Engineer: How does a binder grip a surface where small hydrophobic side chains lie among charges and exposed backbone, all of which water is content to cover? That is the problem with this site on riboflavin synthase from Bacteroidales, and our binder is a nanobody.

The target sequence: MQGHVDQTAVCTNVKEAGGSWYYTFEYVLDREMARQGYMTVEKGSVTVNGVSLTVCNSGLNTFEVAIIPYTHDHTNFGQIEKGTVVNLEFDIIGKYLSKMMQFQ

The starting nanobody: QVQLVESGGGLVQAGGSLRLSCAASGYSVSEFTMGWYRQAPGKERELVAGIFRVGGSTYYADSVKGRFTISRDNAKNTVYLQMNSLKPEDTAVYYCAAQSGTYGNTEYWGQGTQVTVSS

Co-folded model of the target and the binder:
Amino acid sequence: MQGHVDQTAVCTNVKEAGGSWYYTFEYVLDREMARQGYMTVEKGSVTVNGVSLTVCNSGLNTFEVAIIPYTHDHTNFGQIEKGTVVNLEFDIIGKYLSKMMQFQ
Amino acid sequence: QVQLVESGGGLVQAGGSLRLSCAASGYSVSEFTMGWYRQAPGKERELVAGIFRVGGSTYYADSVKGRFTISRDNAKNTVYLQMNSLKPEDTAVYYCAAQSGTYGNTEYWGQGTQVTVSS
Repeated sequence: MQGHVDQTAVCTNVKEAGGSWYYTFEYVLDREMARQGYMTVEKGSVTVNGVSLTVCNSGLNTFEVAIIPYTHDHTNFGQIEKGTVVNLEFDIIGKYLSKMMQFQ
Repeated sequence: QVQLVESGGGLVQAGGSLRLSCAASGYSVSEFTMGWYRQAPGKERELVAGIFRVGGSTYYADSVKGRFTISRDNAKNTVYLQMNSLKPEDTAVYYCAAQSGTYGNTEYWGQGTQVTVSS
């Protein structure tokens, strides 16, 4: 597999609640790449600017992550605001499943 | 009803330029992330360029970076794809799409416009 950055996304919302930060990101959906696992799924993982995170909400071309204080304070996530462009790497489990379907 | 209509396709020599338009009705293009996709015969549809709803930042596939430019004119409710330095491998049907990124999981597509690049 080539490259460690699969696509870019933009932050569309940042919300602080209960000591955590909730970041919403939006990417341009490519349905063919999504069939190959280049997409987010709820409770799966996604890597944003090199930080691996659990997806807590996933839409057609959107996802949300919850950031605890440690991550917020020890990464560049605290600098992300609405309009910030980030790098994405999609969850490898979807990529493995897509590859496994090739043997059917 | 949301409707997207592409125009501006045609036959052009390699090295030439074309500008595609995607006129929207039934909603504002500023409410959606907009993308241009292409499908060559016998190949899968692929994302070419996108313009984000928030901030207006753009995304390009590696194969078109530096040659294609996506832009949006909110007053005309239209998205453009400027295609420069065209190559025969750019030959495809080009589609415009709108994706809801804030509410609902909706996606709208145009009917496509043919671009043919000859040697």

Analyst: It has to bury nonpolar surface while finding partners for the polar groups it covers. Every structure and binding effect here is computed, not measured. Numbering runs sequentially along each chain, without an antibody scheme. Each variant is compared with its parent, the best design so far, and the starting nanobody has no reliable bound pose.

Engineer: Rate V54W, in the binder's CDR2, as positive, negative or null for affinity.

Analyst: Negative, by the prediction. Tryptophan offers much more surface than valine, but neither design docks convincingly, so contacts cannot explain the decline.

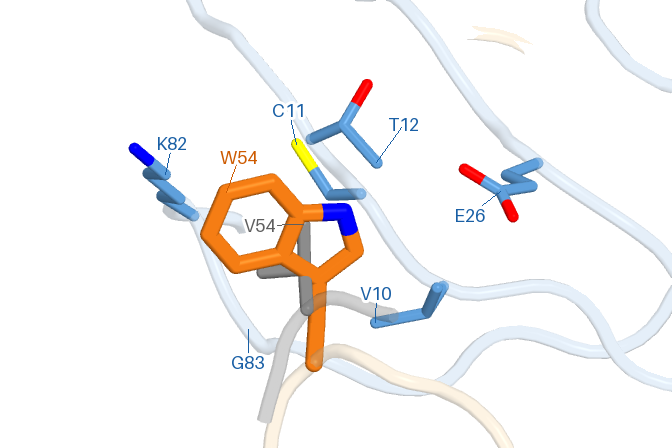
V54W near target V10, T12 and E26, with the old side chain gray, the new one orange and the target blue. The close-ups each come from a single predicted structure, whose polar contacts are dashed; the text counts only contacts that most of the models share.

Engineer: Are F52Y and G55F, both in CDR2, tolerated without loss of affinity?

Analyst: No, predicted affinity drops. Adding a hydroxyl and an aromatic ring leaves the pose unresolved, and their effects cannot be separated.

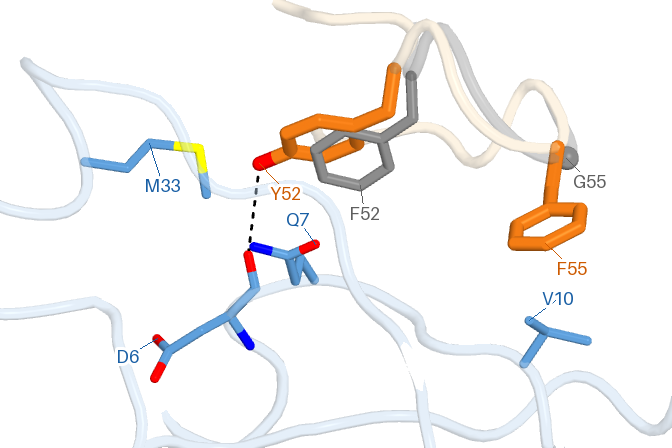
F52Y and G55F near target D6, Q7, V10 and M33, with the old binder laid onto the new pose.

Engineer: Could G55F alone boost binding?

Analyst: No, it is expected to reduce binding. The ring is not enough to settle the nanobody on the target, and the starting design remains the parent.

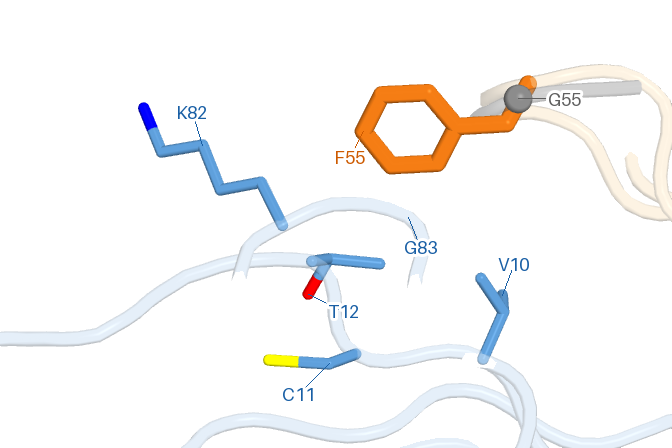
G55F near target T12, K82 and G83.

Engineer: Would G55F be worth keeping together with G101T and N105L in CDR3?

Analyst: Yes, predicted binding improves, and this becomes the parent. A definite pose appears. Binder F55 rests against target T12, K82 and G83. Binder T101 meets target L60 and N61, hydrogen bonding to the latter, and binder L105 lies against target L29 and R31. Footholds on two loops may be what fixes the orientation, though no single substitution can take the credit.

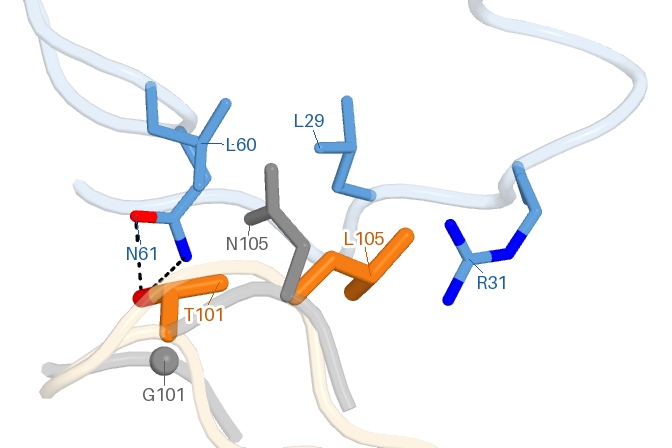
N105L and G101T near target L29, R31, L60 and N61, with the old binder laid onto the new pose.

Engineer: How do you rate V54W with Y59F, both in CDR2?

Analyst: Positive for computed affinity, and both carry forward. Binder V54 only grazes target V10, T12 and E26, whereas W54 covers them and hydrogen bonds to E26. An indole suits such a mixed patch, having a broad face and an NH donor. Binder F59 keeps the tyrosine's contact with target T8 and adds V28. Since V54W hurts the starting design, any benefit probably needs an established pose.

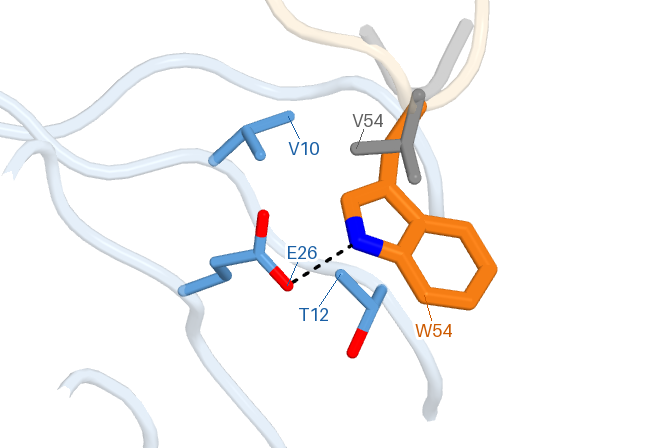
V54W beside target V10, T12 and E26.

Engineer: Does the binder tolerate F55W in CDR2 with T101L in CDR3?

Analyst: No, predicted affinity falls sharply and the pose becomes uncertain. Leucine cannot supply threonine's side-chain hydrogen bonding near target N61, and tryptophan may be too bulky beside target T12, K82 and G83. Either could be responsible.

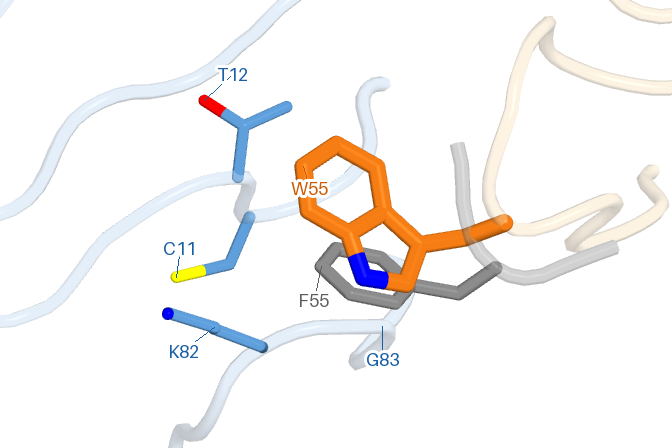
F55W beside target C11, T12, K82 and G83.

Engineer: Could F52Y by itself strengthen this parent's hold?

Analyst: No, modelled binding is far weaker, with no dependable pose. Binder F52 sits in the middle of the site, against target T8, A9, V10, Y27, V28 and V85. A hydroxyl pushed into that space may crowd it, or shed water without finding a partner.

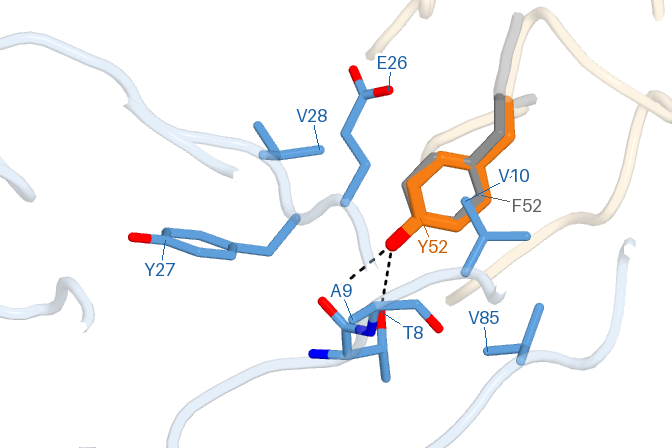
F52Y among target T8, A9, V10, Y27, V28 and V85.

Engineer: If F52W and the CDR3 substitution Q99F were adopted, would they be worth keeping?

Analyst: No, predicted binding declines steeply. Binder W52 retains target T8, A9, V10 and V85 but loses Y27 and V28. Binder F99 touches target V28 and D30, giving up glutamine's hydrogen bond to the L29 backbone. Neighbouring contacts shift too, with binder F59 leaving target V28. The larger rings seem to disturb the fit.

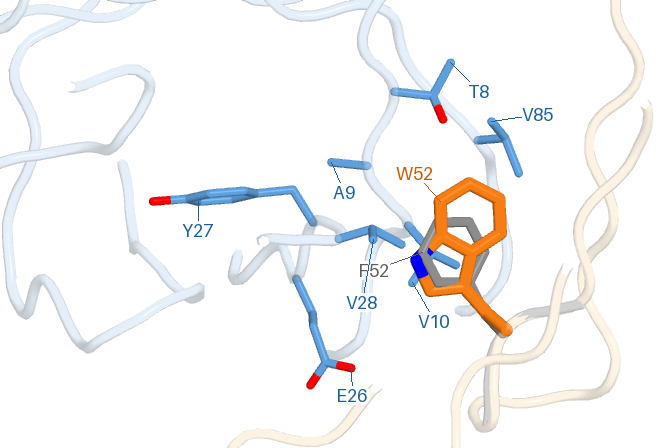
F52W among target T8, A9, V10, Y27, V28 and V85.

Engineer: Is L105W, in CDR3, positive, negative or null?

Analyst: Positive, the prediction says, so it joins the parent. Binder W105 keeps leucine's contacts with target L29 and R31 and extends to D30. Its backbone hydrogen bond to R31 goes, as does the contact of binder F52 with target Y27. The broad ring, well suited to lying along leucine and arginine, presumably more than compensates.

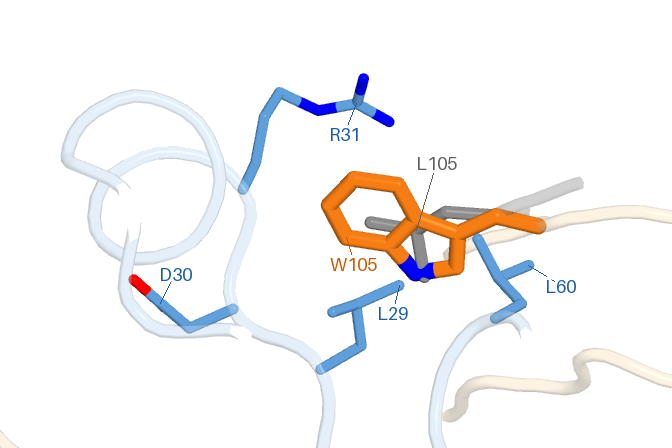
L105W beside target L29, D30, R31 and L60.

Engineer: Can the parent take F59Y in CDR2 and G104S in CDR3 without losing affinity?

Analyst: No, the computed loss is large. Binder Y59 still meets target T8 and V28. Binder G104 brushes target L60, but S104 makes no lasting contact, and the salt bridge from binder E107 to target R31 disappears. Glycine may permit a loop shape that serine resists, although the new tyrosine hydroxyl could also contribute.

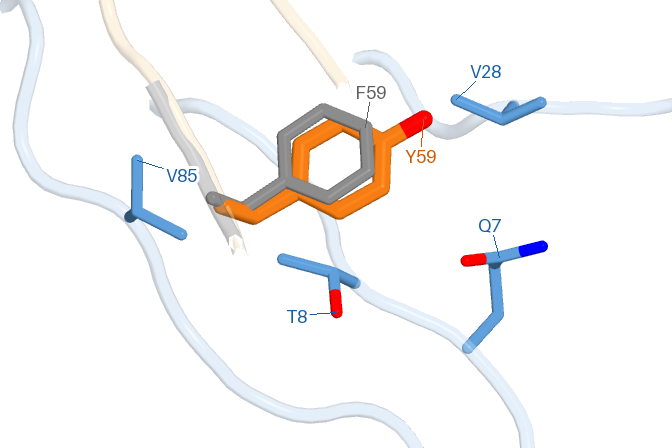
F59Y near target Q7, T8, V28 and V85.

Engineer: Could reverting position 54, with W54V, boost binding?

Analyst: No, it lowers predicted binding. Valine scarcely reaches target V10, T12 and E26, and the hydrogen bond to E26 is gone. This isolates binder W54 as useful in the present pose, probably through both its reach and its donor.

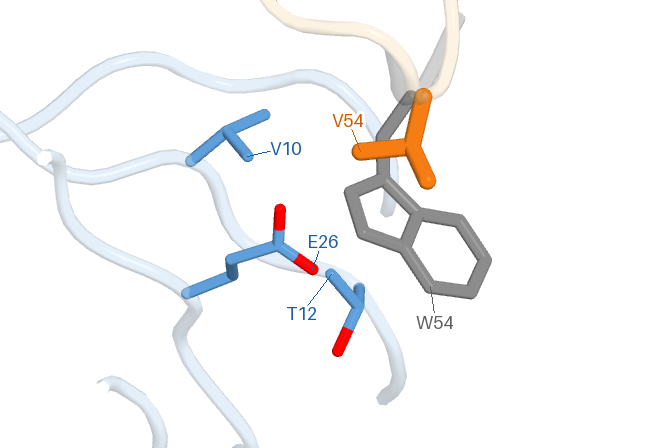
W54V beside target V10, T12 and E26.

Engineer: Would F59Y, T101Y and G104S be worth adopting as a set?

Analyst: No, binding is expected to decline. Binder Y101 contacts target L29, L60 and N61, trading the hydrogen bond to N61 for one to the L29 backbone, while binder Q99 loses its own bond to that backbone. Binder Y59 loses target V28, binder F52 loses target T8 and V28, and S104 again finds no steady partner. The new CDR3 contacts may come at the expense of CDR2.

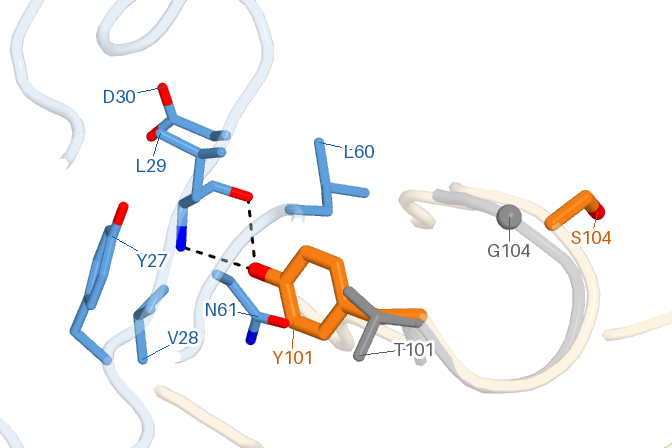
T101Y and G104S near target V28, L29, L60 and N61.

Engineer: Rate Q99L with T101Y, both in CDR3.

Analyst: Null, as far as the prediction can tell, so the parent stays. Binder Q99 contacts target V28 and L29 and bonds to the L29 backbone; L99 only skims that stretch, but Y101 supplies a bond to the same backbone. Binder Y37 and L47, in the framework, pick up target D30 and V28, while binder E107 loses its salt bridge. Gains and losses appear to cancel.

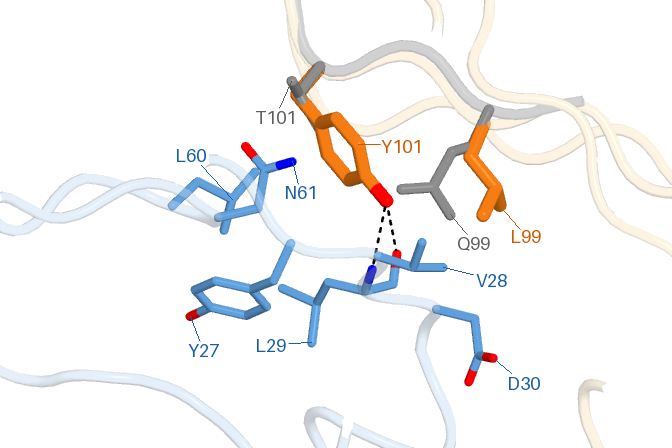
T101Y and Q99L near target V28, L29, D30, L60 and N61.

Engineer: Are F55G and Q99D tolerated?

Analyst: No, modelled affinity drops a long way, and no clear pose remains. Glycine removes the ring covering target T12, K82 and G83. Aspartate is shorter than glutamine, lacks its amide donor for the target L29 backbone, and may be repelled by target D30. Both are plausible causes.

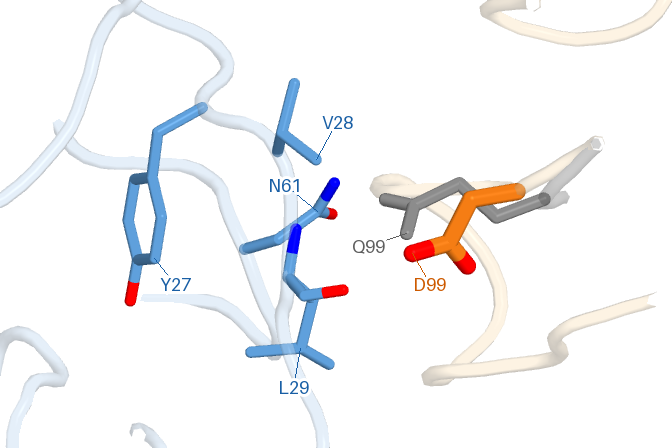
Q99D near target Y27, V28, L29 and N61, with the variant laid onto the parent's pose.

Engineer: Could S57T, in CDR2, tighten binding?

Analyst: No, it is predicted to loosen it. Threonine keeps serine's hydrogen bond to the backbone of target G83 and adds contact with V10, but binder F52 exchanges target V85 for Y27. The extra methyl may nudge that ring out of its preferred seat.

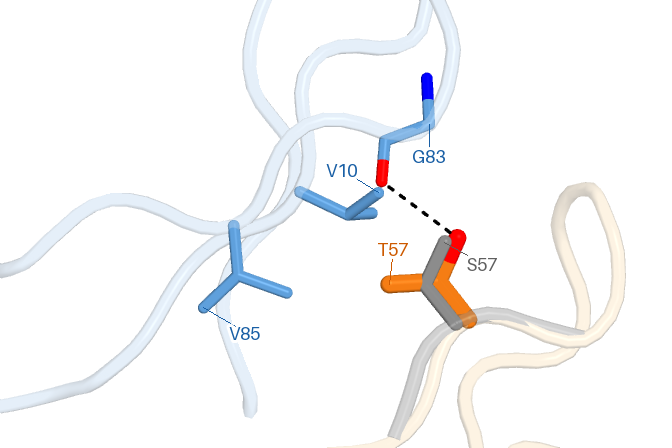
S57T beside target V10, G83 and V85.

Engineer: Would F55L be worth keeping?

Analyst: No, computed binding declines. Leucine touches target T12 and K82 but misses G83. Binder W54 also comes away from target V10 and T12, and binder F52 from target V85. The flat phenyl ring seems to help seat its neighbours in a way that hydrophobicity alone does not.

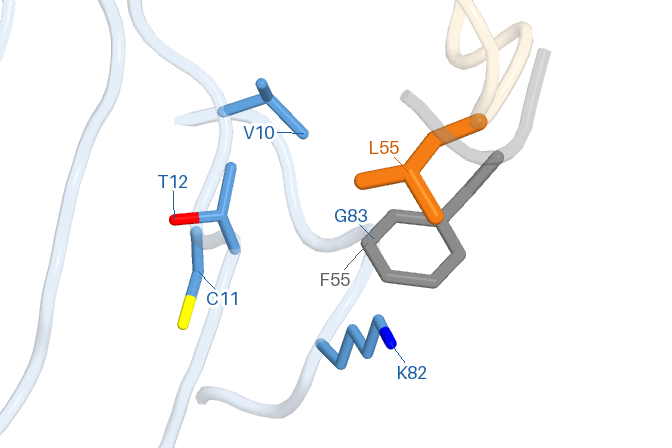
F55L near target V10, T12, K82 and G83.

Engineer: How does F52Y rate when paired with T58Y, also in CDR2?

Analyst: Positive for predicted affinity, making this the parent. Binder Y52 still lies against target A9, V10 and V85, leaves V28, and hydrogen bonds to the T8 side chain and the backbone of T8 and A9. Binder Y58, like the threonine, hardly meets target V85. Binder Y37 bonds to target D30 and binder L47 reaches target V28 and M33, while binder Q99 and T101 lose some contacts.

The hydroxyl now has partners, which may repay its burial. Yet F52Y alone is very damaging in an earlier parent. This variant differs from that one by both Y58 and W105, and the contacts do not reveal which permits the fit.

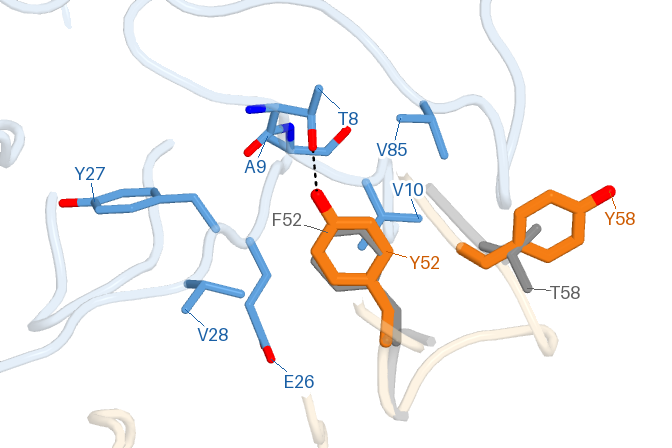
F52Y and T58Y with target T8, A9, V10, V28 and V85.

Engineer: Is the return to leucine, W105L, tolerated?

Analyst: No, predicted affinity falls heavily and the pose is no longer trustworthy. In this parent binder W105 spans target L29, R31 and L60. Leucine supports a pose in earlier designs, so the present arrangement apparently depends more on the large ring.

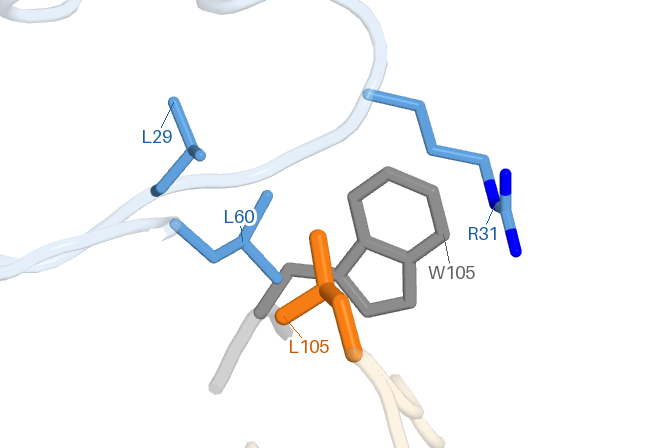
W105L near target L29, R31 and L60, with the variant laid onto the parent's pose.

Engineer: Which design comes out best overall?

Analyst: The one carrying F52Y, V54W, G55F, T58Y, Y59F, G101T and N105W. Its predicted binding is far better than the start's, and its interface is modelled with confidence.

Its sequence: QVQLVESGGGLVQAGGSLRLSCAASGYSVSEFTMGWYRQAPGKERELVAGIYRWFGSYFYADSVKGRFTISRDNAKNTVYLQMNSLKPEDTAVYYCAAQSTTYGWTEYWGQGTQVTVSS

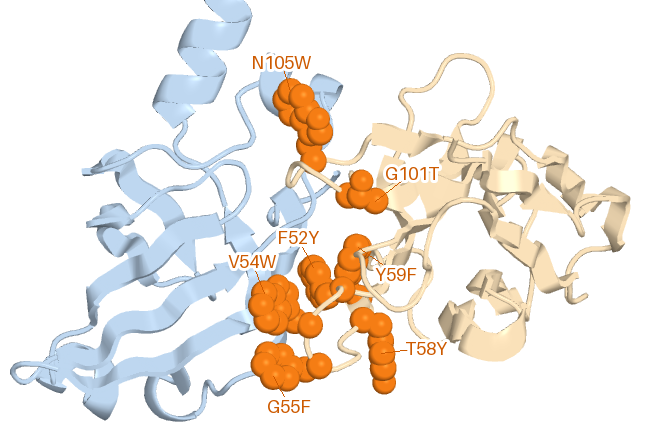
The whole final complex, with the target pale blue, the binder pale orange and side chains that differ from the start as orange spheres.

Engineer: So what does this target want from a binder?

Analyst: The predictions favor aromatic side chains, each sized to its patch. In CDR2, W54 covers target V10 and T12 while bonding to E26, F55 lies over target T12, K82 and G83, and F59 meets target T8 and V28. Binder position 52 suits a six-membered ring, with tyrosine favored only alongside Y58 and W105, where it bonds to target T8 and A9. In CDR3, W105 is favored across target L29, R31 and L60.

Polar contacts surround these rings. Binder R53 and E107 form salt bridges with target E26 and R31. Binder S57 and T106 bond to the backbone of target G83 and L29, and the backbone of binder G104 bonds to target N61. From the framework, Y37 engages target D30, and L47 covers target V28 and M33.

The predictions disfavor shrinking binder 54 to valine, putting leucine at 55 or 105, and branching 57 to threonine. Tryptophan at 52 or 55, phenylalanine or aspartate at 99, leucine at 101 and serine at 104 are also suspect, though each appears only in combination. Judge every substitution in its current parent, because one that lowers predicted binding alone can belong to a better design once other positions change.